Variants of a nanobody against a bacterial DUF1330 domain-containing protein

The target, a DUF1330 domain-containing protein: MSAYVIVEVTVTNPEPYAGYRDLATASVARHGGRFLVRGGQTTTLEGGWQPERFVVIEFPSVEAARAFYYSDDYQEALKVRLANSTGRAFIVEGVAPPA

The starting binder, a 126-residue nanobody: EVQLVESGGGLVQPGGSLRLSCAASGRSISIFLLAWYRQAPGKGRELVAGINTKGSTYYADSVKGRFTISRDNAKNTLYLQMNSLRPEDTAVYYCAAYDVSLRGISRNIYGLKRYWGQGTLVTVSS

Co-folded model of the target and the binder:
Amino acid sequence: MSAYVIVEVTVTNPEPYAGYRDLATASVARHGGRFLVRGGQTTTLEGGWQPERFVVIEFPSVEAARAFYYSDDYQEALKVRLANSTGRAFIVEGVAPPA
Amino acid sequence: EVQLVESGGGLVQPGGSLRLSCAASGRSISIFLLAWYRQAPGKGRELVAGINTKGSTYYADSVKGRFTISRDNAKNTLYLQMNSLRPEDTAVYYCAAYDVSLRGISRNIYGLKRYWGQGTLVTVSS
Repeated sequence: MSAYVIVEVTVTNPEPYAGYRDLATASVARHGGRFLVRGGQTTTLEGGWQPERFVVIEFPSVEAARAFYYSDDYQEALKVRLANSTGRAFIVEGVAPPA
Repeated sequence: EVQLVESGGGLVQPGGSLRLSCAASGRSISIFLLAWYRQAPGKGRELVAGINTKGSTYYADSVKGRFTISRDNAKNTLYLQMNSLRPEDTAVYYCAAYDVSLRGISRNIYGLKRYWGQGTLVTVSS
């Protein structure tokens, strides 16, 4: 079952944040993930909220998404993201295939 | 503060090899996430390879299997072994570093700056 790492961020320091993006690209690929949304334009429909930057990364399973997130390579890159942005992140499971 | 100085660039034929070095001074590299970037004429800088403080590596797809990043903390030096060079690898190669030690400070001020070297030119041409 696919799982998705969702990241919503506001970038506070663009130059060093760009370095995180480069490292994250390589780390996501190593762990079998695929970007589905990477800072695409958002359109608010309800609730008045509009994220500045929204990221969706598909993994083949929750276990793979967790292995990526807690990996030594991603965790050090994450320090760069956390120093240069604010936001939140979580994993969401995809739908089960139809019976 | 850390200062980074690259060396080892030059002219090489396609299929050849080069080894780049990045000598660091001012601070130990043991607490740095290190990377090689390159910039071809008329293009932006792109990540080539990275290596974290625990030795985990990152590679761009275009160099996987051909380039090897390594670090020697005792010599305070980052390396890039480049094999099977292609004309597309022609670029100025830059060493970069992030201080990823998050210690004793009310904010994560480490990692707020990426340190850069001055670059070394690699030309791959027949």

The site is mostly helical. It combines the target's acidic E15, D22, D72, D73 and E76 with nonpolar P16, L23, A26, V80 and A83, and basic R30 and K79. Numbering is sequential along each chain and follows no antibody scheme.

All structures and binding effects here are model predictions, so experiments might show something different. Each candidate mutates the working design, meaning the best binder so far, and is compared with it.

What happens with N52L in CDR2 and G111N in CDR3? The pair is strongly disfavored by the calculation. In the starting binder, N52 hydrogen-bonds to the backbone of target D72 and rests against E76, while the G111 backbone bonds to target N84. Leucine has no polar side chain and asparagine is less flexible than glycine, but the candidate cannot be placed reliably, and either change could be responsible.

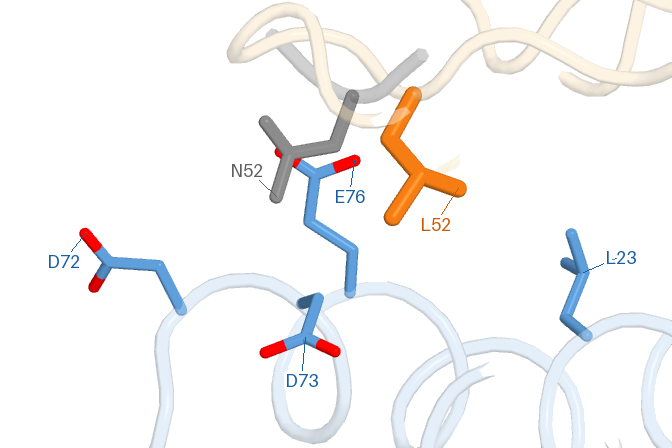
N52L, with the old side chain in gray, the new one in orange, and target L23, D72, D73 and E76 in blue. Dashes in these pictures mark polar contacts in a single prediction; the text counts only contacts that most of the models share.

How does N52T fare alongside I109P in CDR3? This candidate is favored and becomes the working design. T52 hydrogen-bonds to target D72 and packs against D72, D73 and E76. Binder S56 gains a bond to D72 and binder V100 gains packing on target K79, while binder Y98 loses target P16. A small hydroxyl side chain plausibly suits the acidic patch. Position 109 has no steady contact before or after, but proline may shape the loop, so the credit cannot be divided.

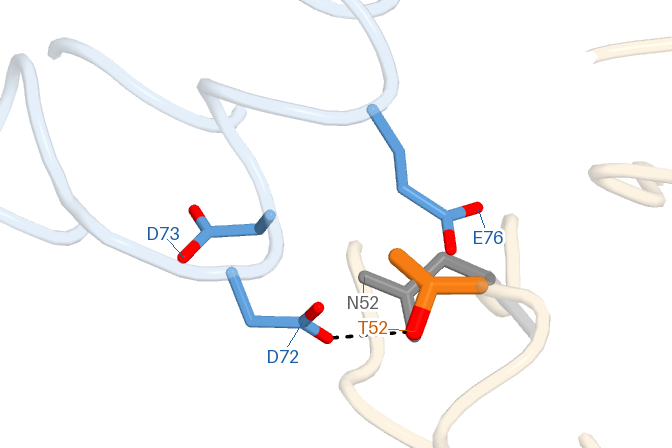
N52T beside target D72, D73 and E76.

What does V100I do in CDR3? The calculation disfavors it, and valine stays. V100 packs against target K79 and bonds to it through its own backbone. Isoleucine keeps the packing and reaches target E76, but lacks the bond. These contacts alone do not settle why it fares worse.

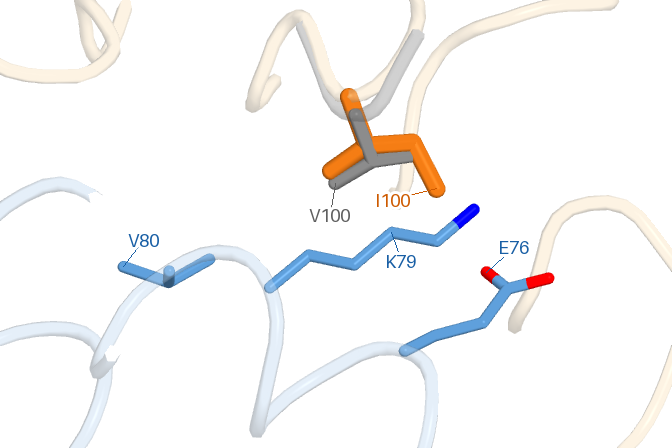
V100I near target E76, K79 and V80.

What about S56R with Y59I, both in CDR2? Together they are strongly disfavored. Arginine gives up serine's hydrogen bond to target D72 and brings its positive charge close to target R30, a likely source of repulsion despite the acids nearby. Position 59 only grazes target A26 in either form, though an effect on the nanobody's own structure remains possible.

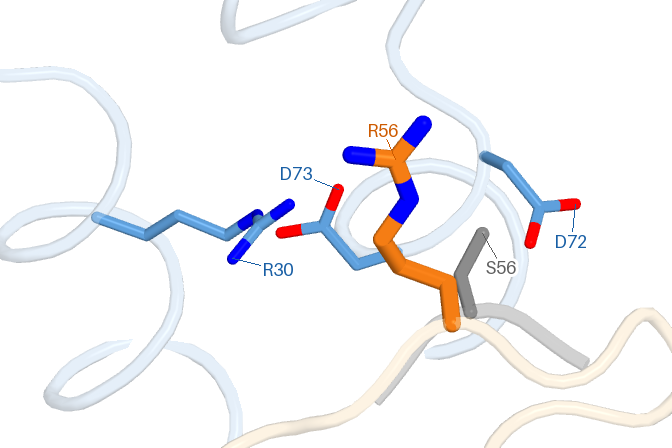
S56R among target R30, D72 and D73.

How does T52R compare? It is heavily disfavored by the calculation. Threonine fits against target D72, D73 and E76, bonding to D72, whereas the arginine variant finds no dependable binding position. Opposite charges might be expected to attract, but there is probably too little room for so long a side chain.

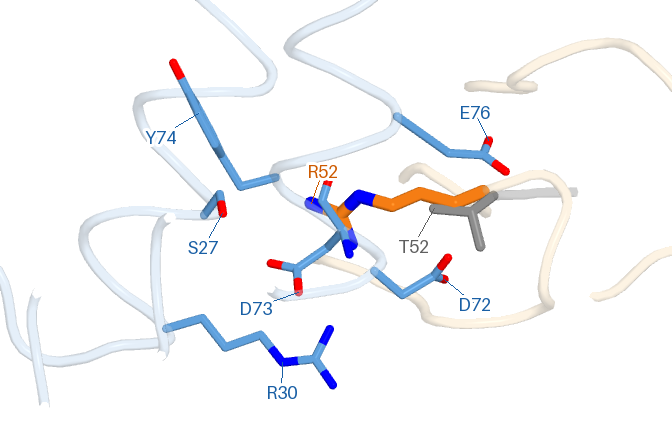
T52R laid onto the earlier design's pose, with target R30, D72, D73, Y74 and E76.

What comes of Y58G in CDR2 with Y98T in CDR3? The calculation strongly disfavors the combination. Y58 lies against target L23, A26, S27 and D73 and bonds to the D73 backbone, while Y98 covers target G19, L23 and V80. The candidate's placement is uncertain. Shrinking both residues may strip away too much packing, although neither loss is tested separately.

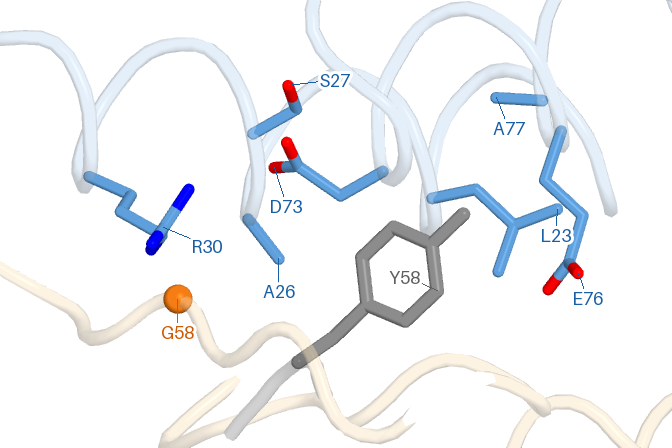
Y58G with target L23, A26, S27 and D73.

Where does T53R in CDR2 leave the design? It is disfavored, so threonine remains. T53 packs against target E76 and hydrogen-bonds to it through both backbone and side chain. Arginine keeps the backbone bond and forms a salt bridge with E76, but also approaches the positive target K79. That repulsion and the loss of threonine's close fit may outweigh the new attraction.

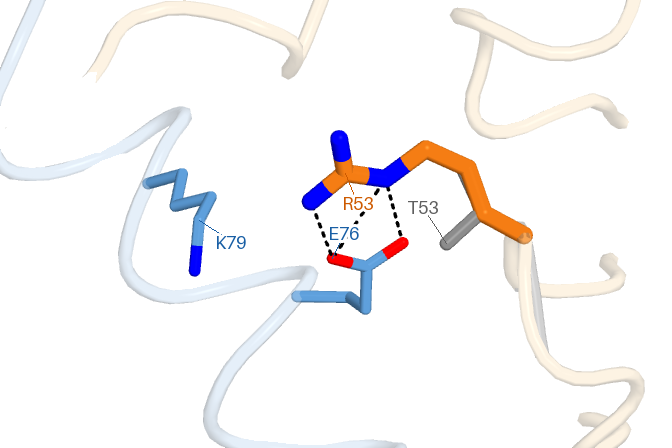
T53R beside target E76 and K79.

What is the effect of G111Y? This mutation is strongly disfavored. In the working design, G111 only brushes target N13, A83 and N84, and with tyrosine no reliable complex emerges. Such light contacts explain little, but the loop may need glycine's small size or flexibility.

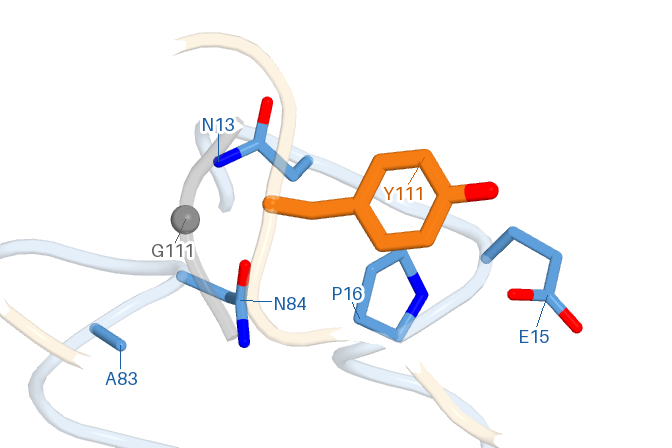
G111Y near target N13, E15, P16, A83 and N84.

How does T53I turn out? The calculation disfavors it by a wide margin. Isoleucine is branched like threonine but lacks the hydroxyl that bonds to target E76. The candidate has no trustworthy pose to inspect, yet the result suggests that this carboxylate needs a polar partner.

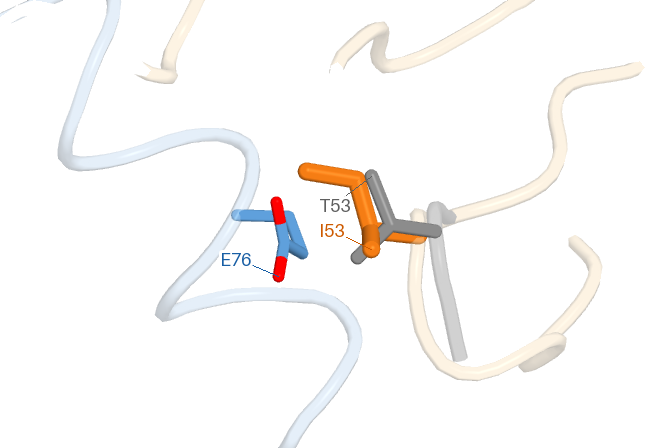
T53I next to target E76.

And G111R? It is disfavored, though less severely than tyrosine. Arginine skims target A83 and N84, much as glycine does, and adds no firm interaction. The contacts give no clear cause, although both substitutions fit a loop that prefers glycine.

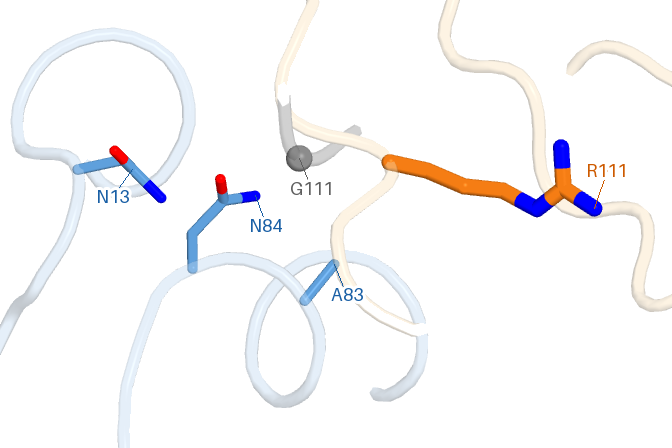
G111R with target N13, A83 and N84.

What follows from L33I in CDR1 together with T52K? The candidate is strongly disfavored by the calculation. L33 normally rests on target L23 and E76, and T52 bonds to target D72, but the new contacts cannot be assigned with confidence. Lysine may be too long, as arginine seems to be, while isoleucine's different branching could also disturb the packing.

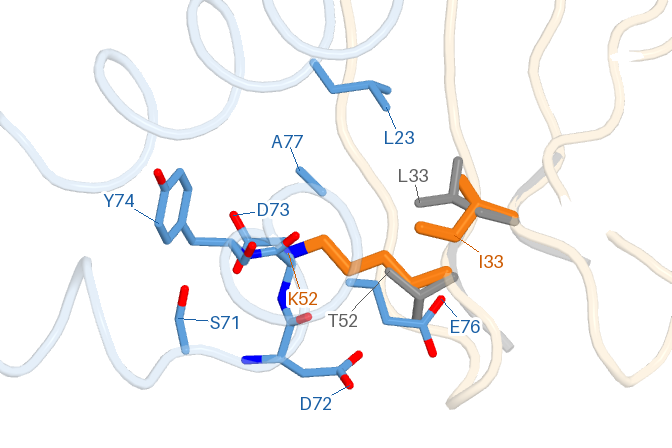
T52K and L33I laid onto the earlier design's pose, with target L23, D72, D73 and E76.

How do K54N and T57E fare in CDR2? They are disfavored by a large margin. N54 keeps lysine's packing on target D72 and even adds a hydrogen bond. However, position 57 loses its backbone bond to target R30, with glutamate hardly reaching that residue, and binder Y58 loses its bond to the backbone of target D73. The pair also makes the loop more negative beside an acidic patch, which may add to the cost.

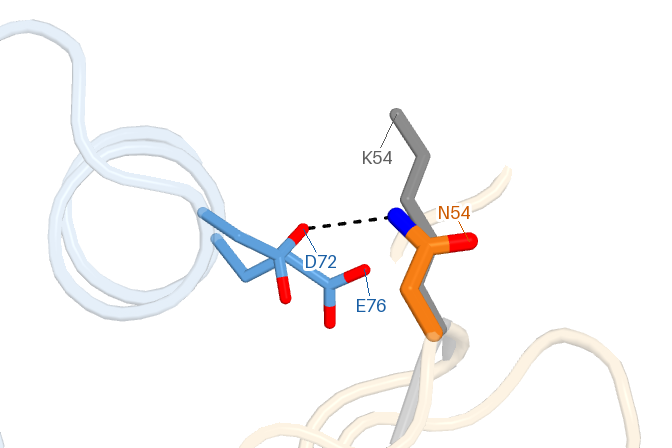
K54N beside target D72 and E76.

What if T57N accompanies Y58G? The calculation strongly disfavors this pairing. T57 supplies the backbone bond to target R30, and Y58 packs across target L23, A26, S27 and D73. No convincing arrangement is found for the candidate. Both candidates carrying G58 fare badly, which hints that some side chain is needed there, but each includes another mutation.

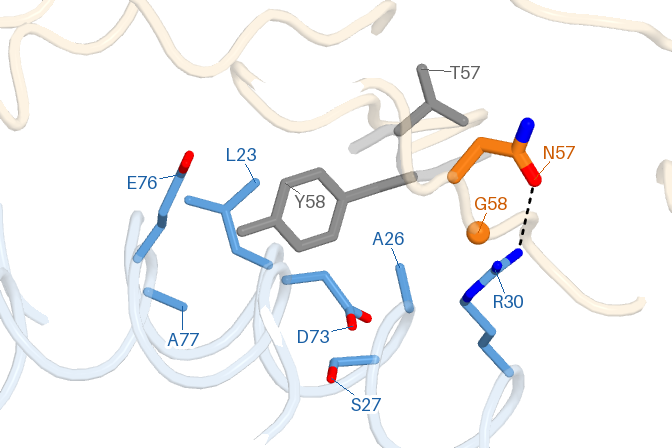
Y58G and T57N with target L23, A26, S27, R30 and D73.

What about T53V with V100I? This combination is heavily disfavored. Valine resembles T53 in shape but cannot make its side-chain bond to target E76, and V100I, beside target K79, is already disfavored alone. The new interface is too uncertain to read, though the result agrees with T53I in suggesting that the hydroxyl matters.

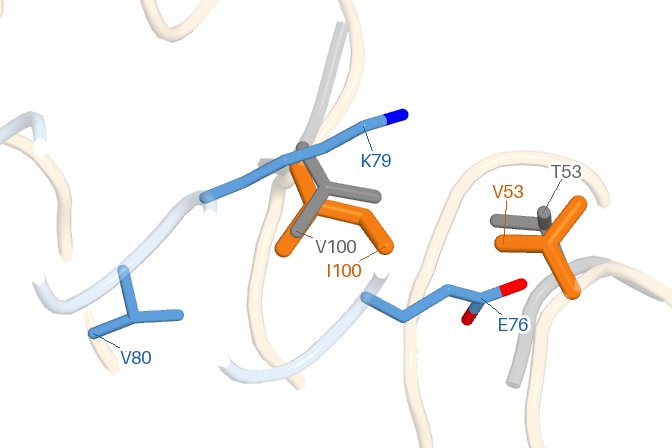
V100I and T53V near target E76, K79 and V80.

How does K54F compare? It is strongly disfavored by the calculation. Lysine lies against target D72, while the phenylalanine variant cannot be positioned with confidence. A rigid, nonpolar ring is probably a poor substitute for a flexible, positive side chain at this acidic surface.

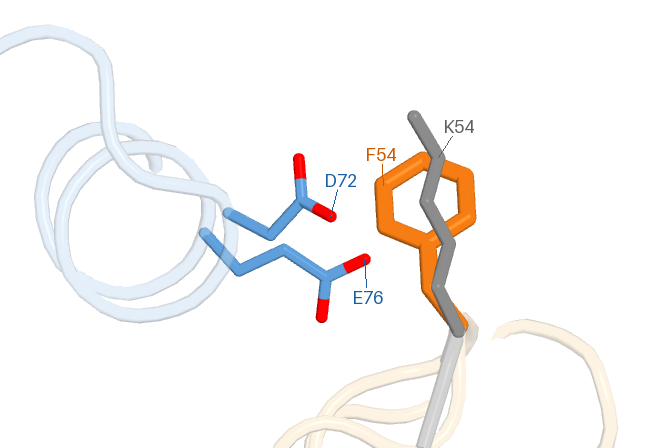
K54F with target D72 and E76.

What does Y58T do? The calculation favors it, and it joins the working design. Threonine still packs against target A26 and D73, but gives up tyrosine's contact with L23 and its bond to the D73 backbone. Meanwhile, binder Y98 regains its packing on target P16 and its bond to that residue's backbone. The smaller side chain may let the nanobody settle better across the whole site.

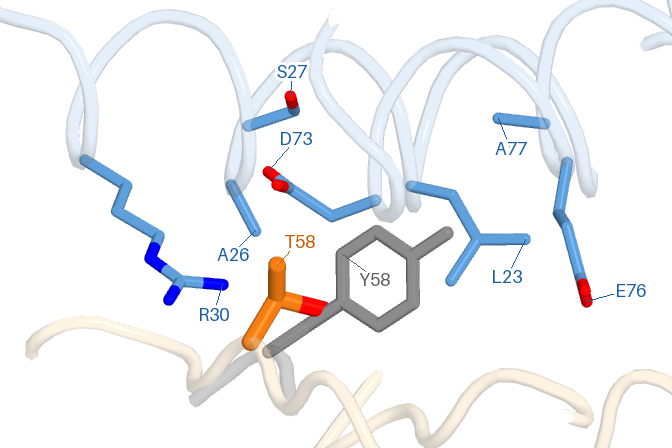
Y58T among target L23, A26, S27 and D73.

What happens with Y110F and R114K in CDR3? The pair is strongly disfavored. Y110 bonds through its backbone to target N13, and R114 forms a salt bridge with target E15 and bonds to its backbone. The candidate yields no dependable pose. Lysine keeps the charge but may not reproduce arginine's bonding geometry, and the missing tyrosine hydroxyl could matter too.

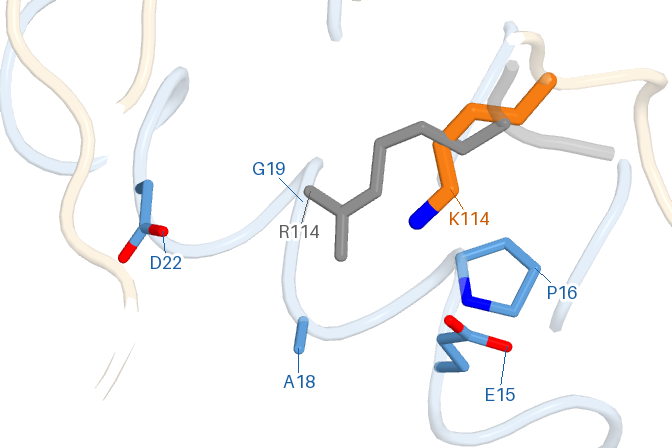
R114K near target E15, P16, A18, G19 and D22.

How does V100L fare? It is favored by the calculation and is carried forward. Valine at this stage simply packs against target K79, whereas leucine spans both K79 and E76, although binder I105 loses its contact with K79. Isoleucine reaches the same residues and is disfavored, so the difference may lie in leucine's branching farther from the backbone, or in the presence of T58.

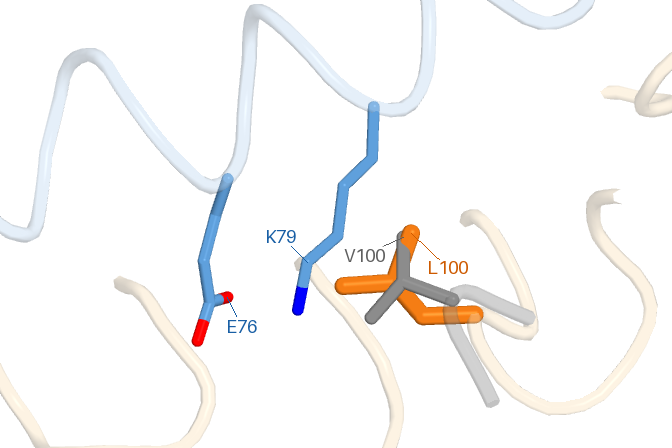
V100L beside target E76 and K79.

The best design overall carries N52T, Y58T, V100L and I109P. The calculation strongly favors it over the start, and its interface is predicted with confidence.

Its sequence: EVQLVESGGGLVQPGGSLRLSCAASGRSISIFLLAWYRQAPGKGRELVAGITTKGSTTYADSVKGRFTISRDNAKNTLYLQMNSLRPEDTAVYYCAAYDLSLRGISRNPYGLKRYWGQGTLVTVSS

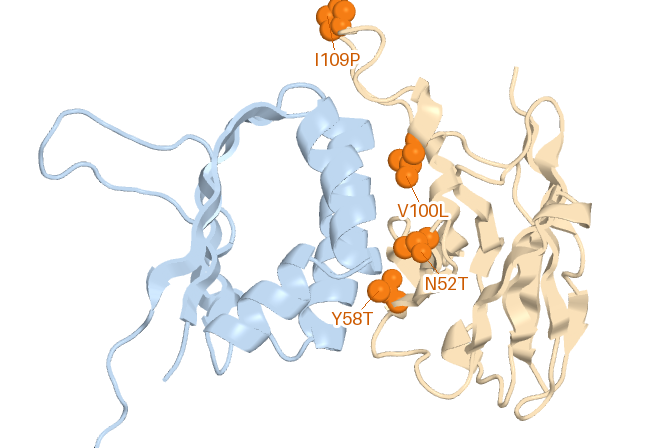
The whole final complex, with the target in pale blue, the binder in pale orange and the side chains that differ from the start as orange spheres.

What does this target want from a binder? The predictions favor small hydroxyl side chains in CDR2: T52 and S56 bonding to target D72, T53 bonding to target E76, and T58 resting on target A26, S27 and D73. Beside them, binder K54 lies against D72 and the T57 backbone bonds to target R30. Leucines supply much of the packing, with binder L33 and L47 on target L23, L100 on target E76 and K79, and L112 on target V80 and A83. Binder Y98 spans target P16 and V80, binder Y37 bonds to target D22, and binder R114 and W116 hold target E15. Several of these roles rest on the modelled structure alone.

The predictions argue against arginine at binder position 52, isoleucine or arginine at 53, phenylalanine at 54, isoleucine at 100 and bulky replacements for G111. Although the site is acidic, added positive charge is no easy gain, probably because space is limited and target R30 and K79 flank the patch. Compact hydrogen-bonding side chains and well-fitted packing are what the calculation prefers.